Scientist: The target is an HPF/RaiA family ribosome-associated protein from Bacteroidota, and the site is a largely helical surface. Its sequence is: MKYTENYEGIKLDVQAVDINVDAAVQERIRKLLSRLGRYYRGITHADVYLEDKDTKSTKQKQVSIRLGVAGQDPFAAEYGDEFMALLAAVEEKLRRQLEKR

The starting binder is an antibody Fv: VH: QVQLQQSGSELVRPGASVKLSCKASGYNFKSGISHWVKQRPGQGLEWIGTIQPVERRAYYDEKFKNKATLTVDTSSSTAFMQLSSLTSEDSAVYFCTREVFNPELGGDVFYWGQGTLVTVSA VL: QAVVTQESALTTSPGETVTLTCRSSTGAITLKNDVNWVQEKPDHFFTGLIGDTNIRMPGVPARFSGSLIGHKAALTITGAQTEDESVYFCALLYKVHYVFGGGTKLTVL

Predicted complex (target, then binder):
Amino acid sequence: MKYTENYEGIKLDVQAVDINVDAAVQERIRKLLSRLGRYYRGITHADVYLEDKDTKSTKQKQVSIRLGVAGQDPFAAEYGDEFMALLAAVEEKLRRQLEKR
Amino acid sequence: QVQLQQSGSELVRPGASVKLSCKASGYNFKSGISHWVKQRPGQGLEWIGTIQPVERRAYYDEKFKNKATLTVDTSSSTAFMQLSSLTSEDSAVYFCTREVFNPELGGDVFYWGQGTLVTVSA
Amino acid sequence: QAVVTQESALTTSPGETVTLTCRSSTGAITLKNDVNWVQEKPDHFFTGLIGDTNIRMPGVPARFSGSLIGHKAALTITGAQTEDESVYFCALLYKVHYVFGGGTKLTVL
Repeated sequence: MKYTENYEGIKLDVQAVDINVDAAVQERIRKLLSRLGRYYRGITHADVYLEDKDTKSTKQKQVSIRLGVAGQDPFAAEYGDEFMALLAAVEEKLRRQLEKR
Repeated sequence: QVQLQQSGSELVRPGASVKLSCKASGYNFKSGISHWVKQRPGQGLEWIGTIQPVERRAYYDEKFKNKATLTVDTSSSTAFMQLSSLTSEDSAVYFCTREVFNPELGGDVFYWGQGTLVTVSA
Repeated sequence: QAVVTQESALTTSPGETVTLTCRSSTGAITLKNDVNWVQEKPDHFFTGLIGDTNIRMPGVPARFSGSLIGHKAALTITGAQTEDESVYFCALLYKVHYVFGGGTKLTVL
């Protein structure tokens, strides 16, 4: 699954490798951008990567997000069992990087 | 544990200004958004405005943009609200709140200060 | 300017389920409105109950839950107790501005 949308002035690019993400996860991504945008106005785009590995030896989800800002782009990645929890952890890491500016 | 400690009661004359404070502890001050709320007796709650500590941009309800000025001091983890040109209409309890993202809960939660009573008396 | 409307008063009994609602003058309430529910206890003591529509604050009893129902936001108390007699406010986010409802006085008889 791959899509692009303009969400509240932010170019959102989502790539979900060999999976489709449900509407709840998509809304959670939009919620993350809305909250970070209230916190820091300089965000121009977001690149979101989602993966769900389910093999005999590997059962692990991944979320990574890069935010486009002036200067160095914030980036965070998390690995674990549930996309919703990973998105929350990534959001916190991105928030802390925006704090340092 | 997030805690908000507000400054003490104020008794002031009409036309004066007052500066209220709200000291935060138990979290990284830069990671939250401060709000201020007014409560008059027999009236509900009125949102006054919001300030975030990184860009220090404030947003105000239209009714308060010529009344309130919001600032922050990140070095002391303190939010401030100055109320100017006080009238009897400004007599109220004023609350600070902090909107804080909690990663374990996966969302924003609000913490409330204990309130500061402002009495405007001739 | 958005207006947020709540029931002015509700009456329930211990053990009953009661639902308080919040309505926006601008349309259906969504997750973008970051609905917050706060309880005012008798000495003008405010305690957050629900943040972000459905997230229970730490220490808040499990009988309190937040949701969206139809066009409204809802605070549901499952198995109301006498100490739940209070005034309850909702607050809705409109981009950067919060608007409070007028408050619901809950009586538990």

Colleague: The structures and all effects on binding are predictions, with no assay behind them. Numbering runs sequentially along each chain, and binder residues are marked VH or VL. Each mutant is compared with the reference, the best design so far.

Scientist: Does K to N at VL position 95 make the association less stable?

Colleague: Yes, it is predicted to be less stable. VL K95, in CDR-L3, only grazes target R38, and the mutant has no reliable pose, so contacts don't explain the loss. Lysine stays.

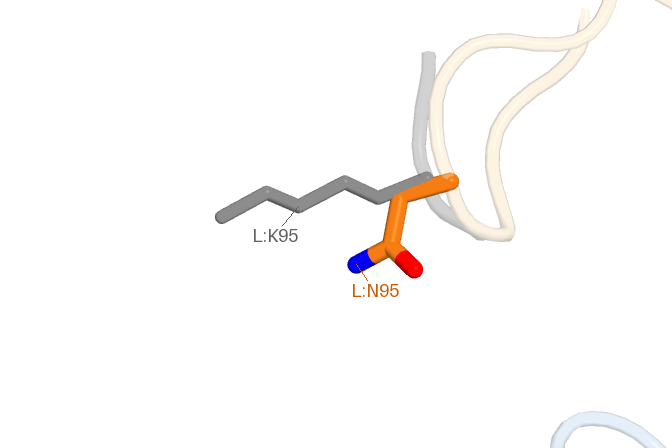
VL K to N at position 95, with the old side chain gray and the new orange; target residues, blue in close-ups, are too distant to appear. These views use one predicted model apiece and draw its polar contacts as dashes; the text counts only contacts that most of the models share.

Scientist: Your verdict on G to N at VH position 106: tighter, looser or the same?

Colleague: About the same, as modelled. In CDR-H3, the glycine skims target R28, R35 and A88. Asparagine hydrogen-bonds to R28 and rests against A88, but VH F101 loses contact with target E92. These changes may cancel out, and the reference stands.

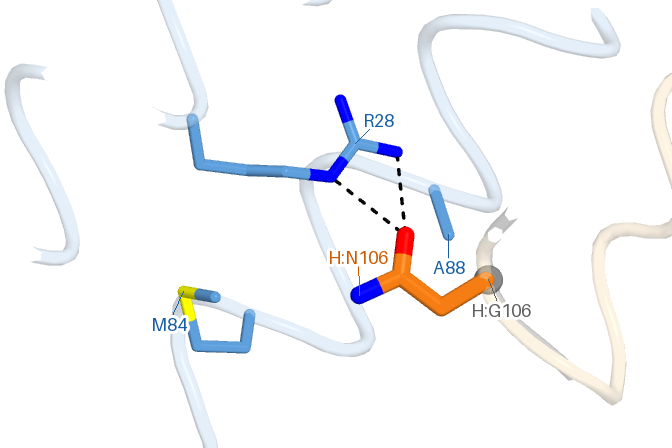
VH G to N at position 106, with target R28, M84 and A88.

Scientist: Is the mutant with F to R at VH position 101 a stronger or weaker binder than the reference?

Colleague: Far weaker, by prediction. This CDR-H3 ring lies against target R35, A88, E91, E92 and R95. Arginine yields no dependable pose, probably because a flexible, charged chain cannot reproduce that packing. Phenylalanine stays.

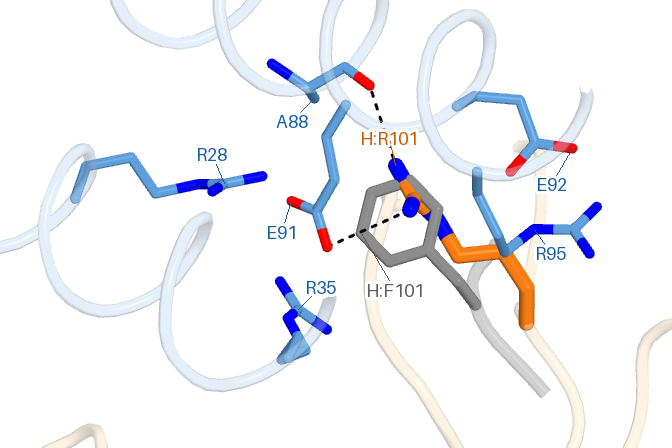
VH F to R at position 101, with target R35, A88, E91, E92 and R95.

Scientist: Does K to S at VL position 32 destabilize the association?

Colleague: Yes, computed stability falls sharply. This CDR-L1 lysine leans on target Y7, and the mutant cannot be placed with confidence. Serine is probably too short to supply that contact, and it is dropped.

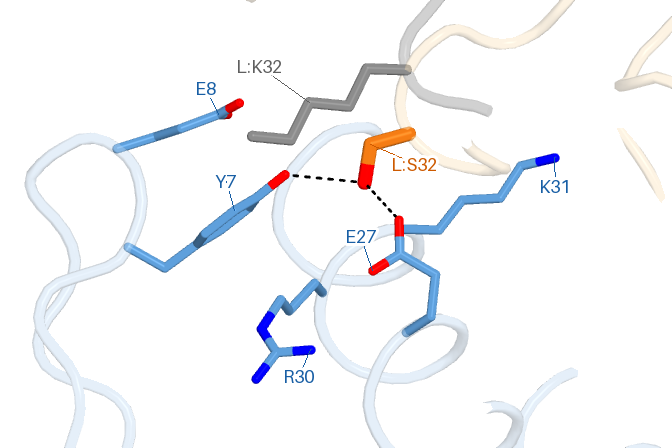
VL K to S at position 32, with target Y7, E8, E27, R30 and K31.

Scientist: Tighter, looser or the same for L to H at VL position 93?

Colleague: Much looser, as predicted. The CDR-L3 leucine sits against target R38, which also forms salt bridges with VH E99 and VL D34. A polar ring may fit that spot poorly, though the mutant's pose is uncertain. Leucine remains.

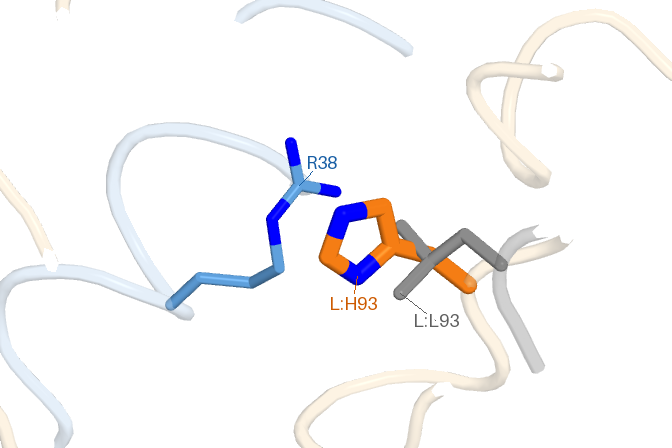
VL L to H at position 93, with target R38.

Scientist: Does P to Y at VH position 103 give a stronger or weaker binder?

Colleague: A weaker one is expected. This CDR-H3 proline touches target E92, while tyrosine gives no clear pose. Proline restricts the backbone and may help shape the loop. It stays.

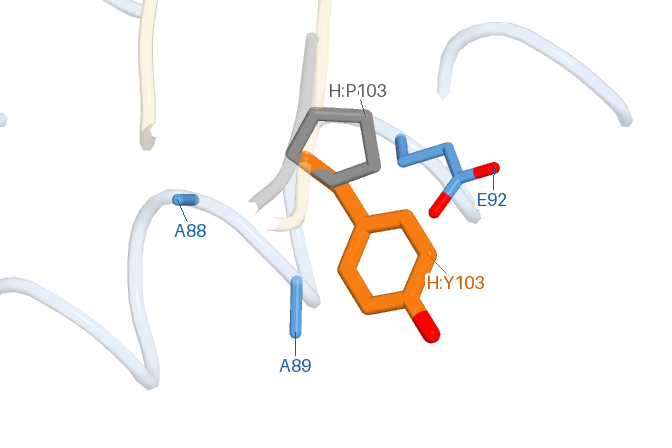
VH P to Y at position 103, with target A88, A89 and E92.

Scientist: Does F to Q at VH position 101 make the association less stable?

Colleague: Yes, far less stable in the prediction. The ring's broad contact gives way to an unresolved pose. Neutral glutamine suffers as arginine does, suggesting that the missing ring matters more than charge. The reference is unchanged.

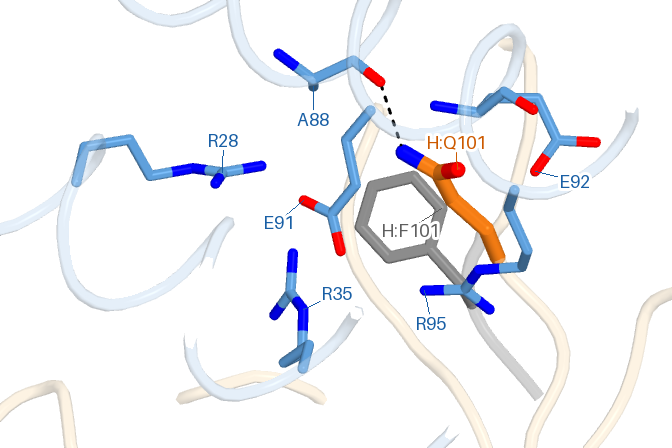
VH F to Q at position 101, with target R35, A88, E91, E92 and R95.

Scientist: What is the verdict on E to V at VH position 55?

Colleague: Looser predicted binding. This CDR-H2 glutamate lies against target Y40 and hydrogen-bonds to the backbone of target R41. Valine's side chain cannot make that bond, a plausible cause, although its placement is unreliable. Glutamate is retained.

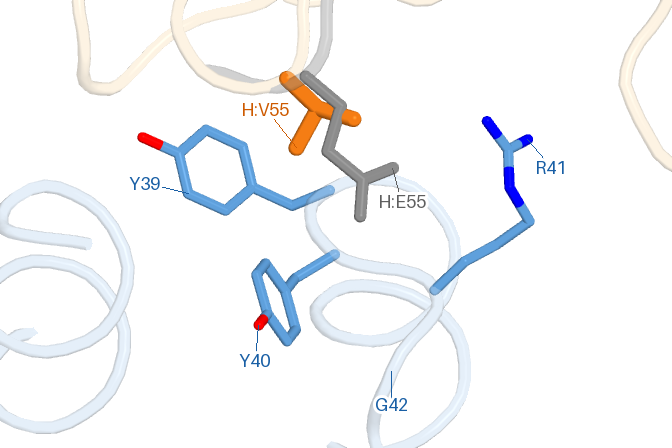
VH E to V at position 55, overlaid on the earlier design's pose, with target Y39, Y40, R41 and G42.

Scientist: Take V to L at VH position 109 together with K to L at VL position 32. Stronger or weaker?

Colleague: Stronger, as modelled, and this becomes the reference. VH position 109, in CDR-H3, has no lasting target contact with either residue. VL L32 keeps target Y7 and adds R30 and K31, whose hydrocarbon stretches may suit leucine better than another positive charge. The VH G106 backbone gains a hydrogen bond to target R35, while the VH S31 backbone loses one to target E99. Neither mutation can be credited alone.

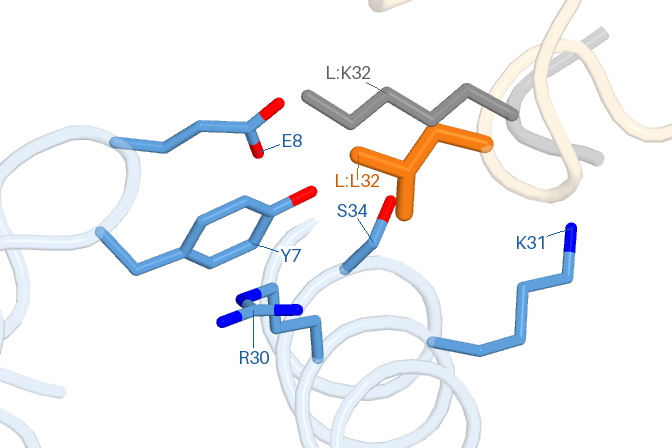
VL K to L at position 32, with target Y7, E8, R30, K31 and S34.

Scientist: On this reference, does G to N at VH position 106 make the association less stable?

Colleague: No, it is computed to be more stable, and the mutation is carried forward. Glycine hydrogen-bonds to target R35 through its backbone, whereas asparagine bonds to both R28 and R35. VH F101 again loses target E92. Since this mutation made little difference earlier, the two leucine mutations may have changed how the loop sits.

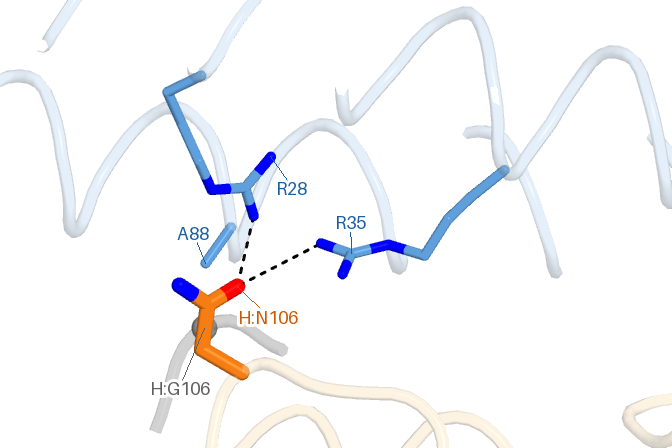
VH G to N at position 106, with target R28, R35 and A88.

Scientist: Tighter, looser or the same for N to L at VH position 28 plus D to E at VL position 52?

Colleague: Far looser, by prediction, so neither is kept. VH N28, in CDR-H1, hydrogen-bonds to target E99, and VL D52, in CDR-L2, forms salt bridges with target K31 and R35. The mutant has no trustworthy pose. Leucine lacks the bonding group and glutamate may overreach, so either or both could be responsible.

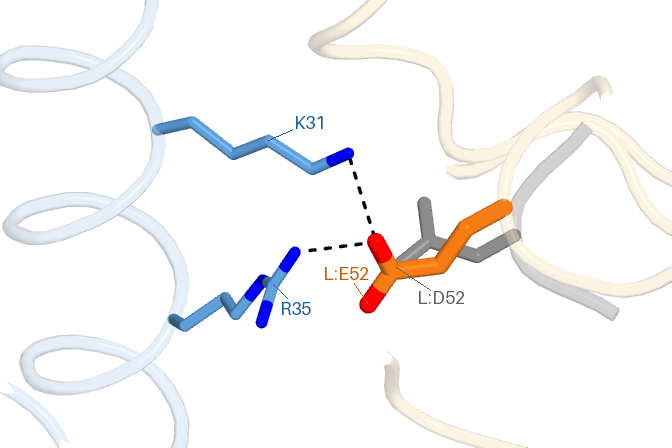
VL D to E at position 52, with target K31 and R35.

Scientist: Is the mutant with N to E at VH position 102 stronger or weaker?

Colleague: Predicted stronger, making it the reference. Neither residue at this CDR-H3 position holds a steady target contact. Elsewhere, VH F101 and VH N106 gain packing with target A88, and VL L32 with target E27. VH F101 loses target R95, and VH N106 its bond to target R35. Negative charge may complement this basic surface, but the contacts don't settle the cause.

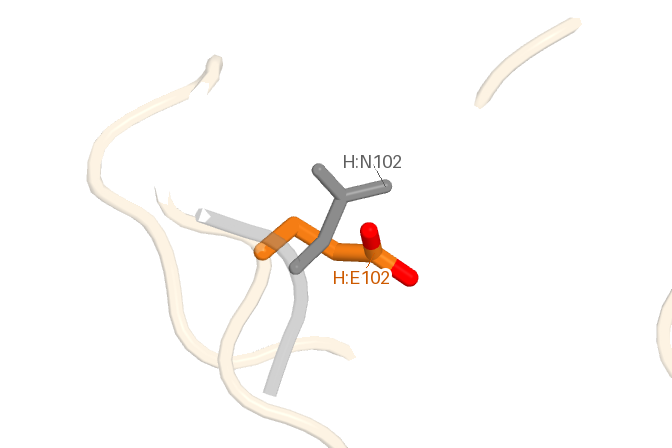
VH N to E at position 102, with no target residue near enough to show.

Scientist: Do K to I at VH position 30 and F to I at VH position 101 destabilize the association?

Colleague: Yes, modelled stability drops greatly, and both are discarded. VH K30, in CDR-H1, contacts target E99 and hydrogen-bonds through its backbone to target Y39 and R95; isoleucine merely brushes R95. VH I101 keeps target R35 and gains R95, but gives up A88 and E91. VH N28 also loses its bond to target E99, and VL L32 loses target E27 and R30. The two mutations' effects can't be separated.

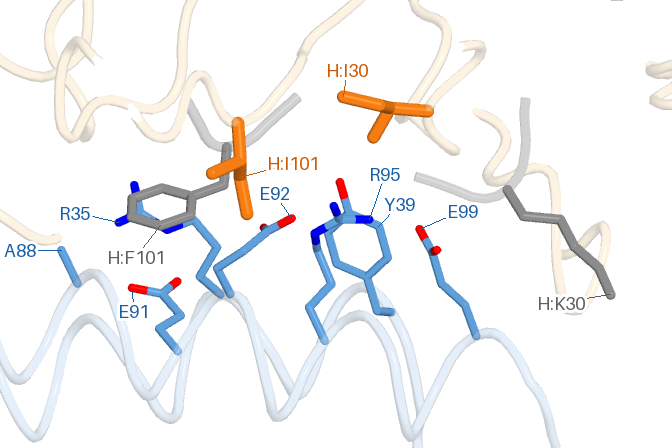
VH K to I at position 30 and F to I at position 101, with target R35, Y39, A88, E91, R95 and E99.

Scientist: Your verdict on I to V at VH position 33?

Colleague: Much looser computed binding. This CDR-H1 isoleucine spans target R38 and Y39, while valine reaches only Y39. VH F101 regains target R95, but it and VH N106 lose target A88, and VL L32 loses target E27. One missing carbon seems to unsettle the wider fit, so isoleucine stays.

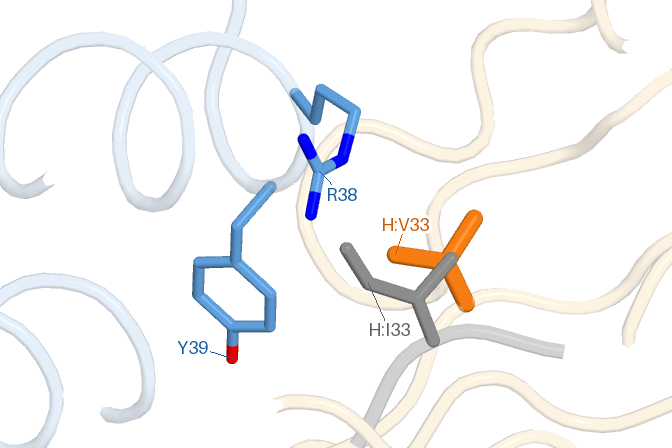
VH I to V at position 33, with target R38 and Y39.

Scientist: Stronger or weaker with G to S at VH position 32?

Colleague: Far weaker, the prediction says. Neither residue at this CDR-H1 position steadily touches the target. Yet VH I33 loses target Y39, VH D108 its salt bridge with target R38, and VL L32 its contact with target E27. Glycine may allow a loop shape that serine disfavors, and it stays.

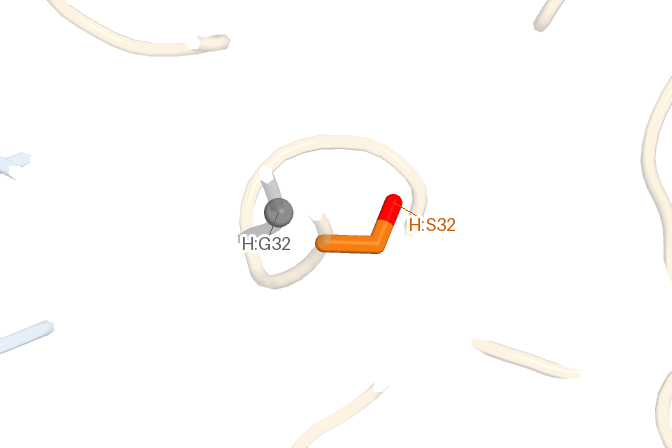
VH G to S at position 32, with no target residue near enough to show.

Scientist: Which design is best overall?

Colleague: The one with VH E102, VH N106, VH L109 and VL L32. It is predicted to bind far better than the start, with a confidently modelled interface: VH: QVQLQQSGSELVRPGASVKLSCKASGYNFKSGISHWVKQRPGQGLEWIGTIQPVERRAYYDEKFKNKATLTVDTSSSTAFMQLSSLTSEDSAVYFCTREVFEPELNGDLFYWGQGTLVTVSA VL: QAVVTQESALTTSPGETVTLTCRSSTGAITLLNDVNWVQEKPDHFFTGLIGDTNIRMPGVPARFSGSLIGHKAALTITGAQTEDESVYFCALLYKVHYVFGGGTKLTVL

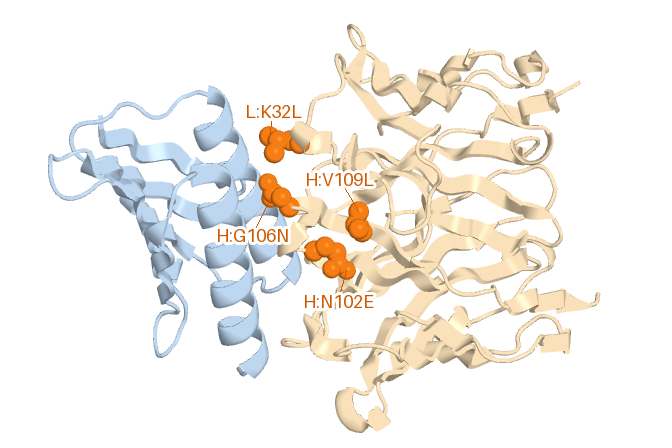
The final complex, with the target pale blue, the binder pale orange and side chains that differ from the start as orange spheres.

Scientist: What does this target want from a binder?

Colleague: The predictions favor acidic side chains facing target K31, R35 and R38, supplied by VH E99, VH D108, VL D34 and VL D52, plus glutamate at VH position 102. For packing, they favor an aromatic ring at VH position 101 and sizeable aliphatic chains, as in VH I33, VL L32 and VL L93. Hydrogen bonds come from VH N28, VH E55 and VH N106, the last helping only with the two new leucines present.

They argue against polar replacements for VH F101 or VL L93, shortening VH I33, and serine at VL position 32. They also favor keeping VH G32, VH P103 and VL K95, despite their limited contact with the target.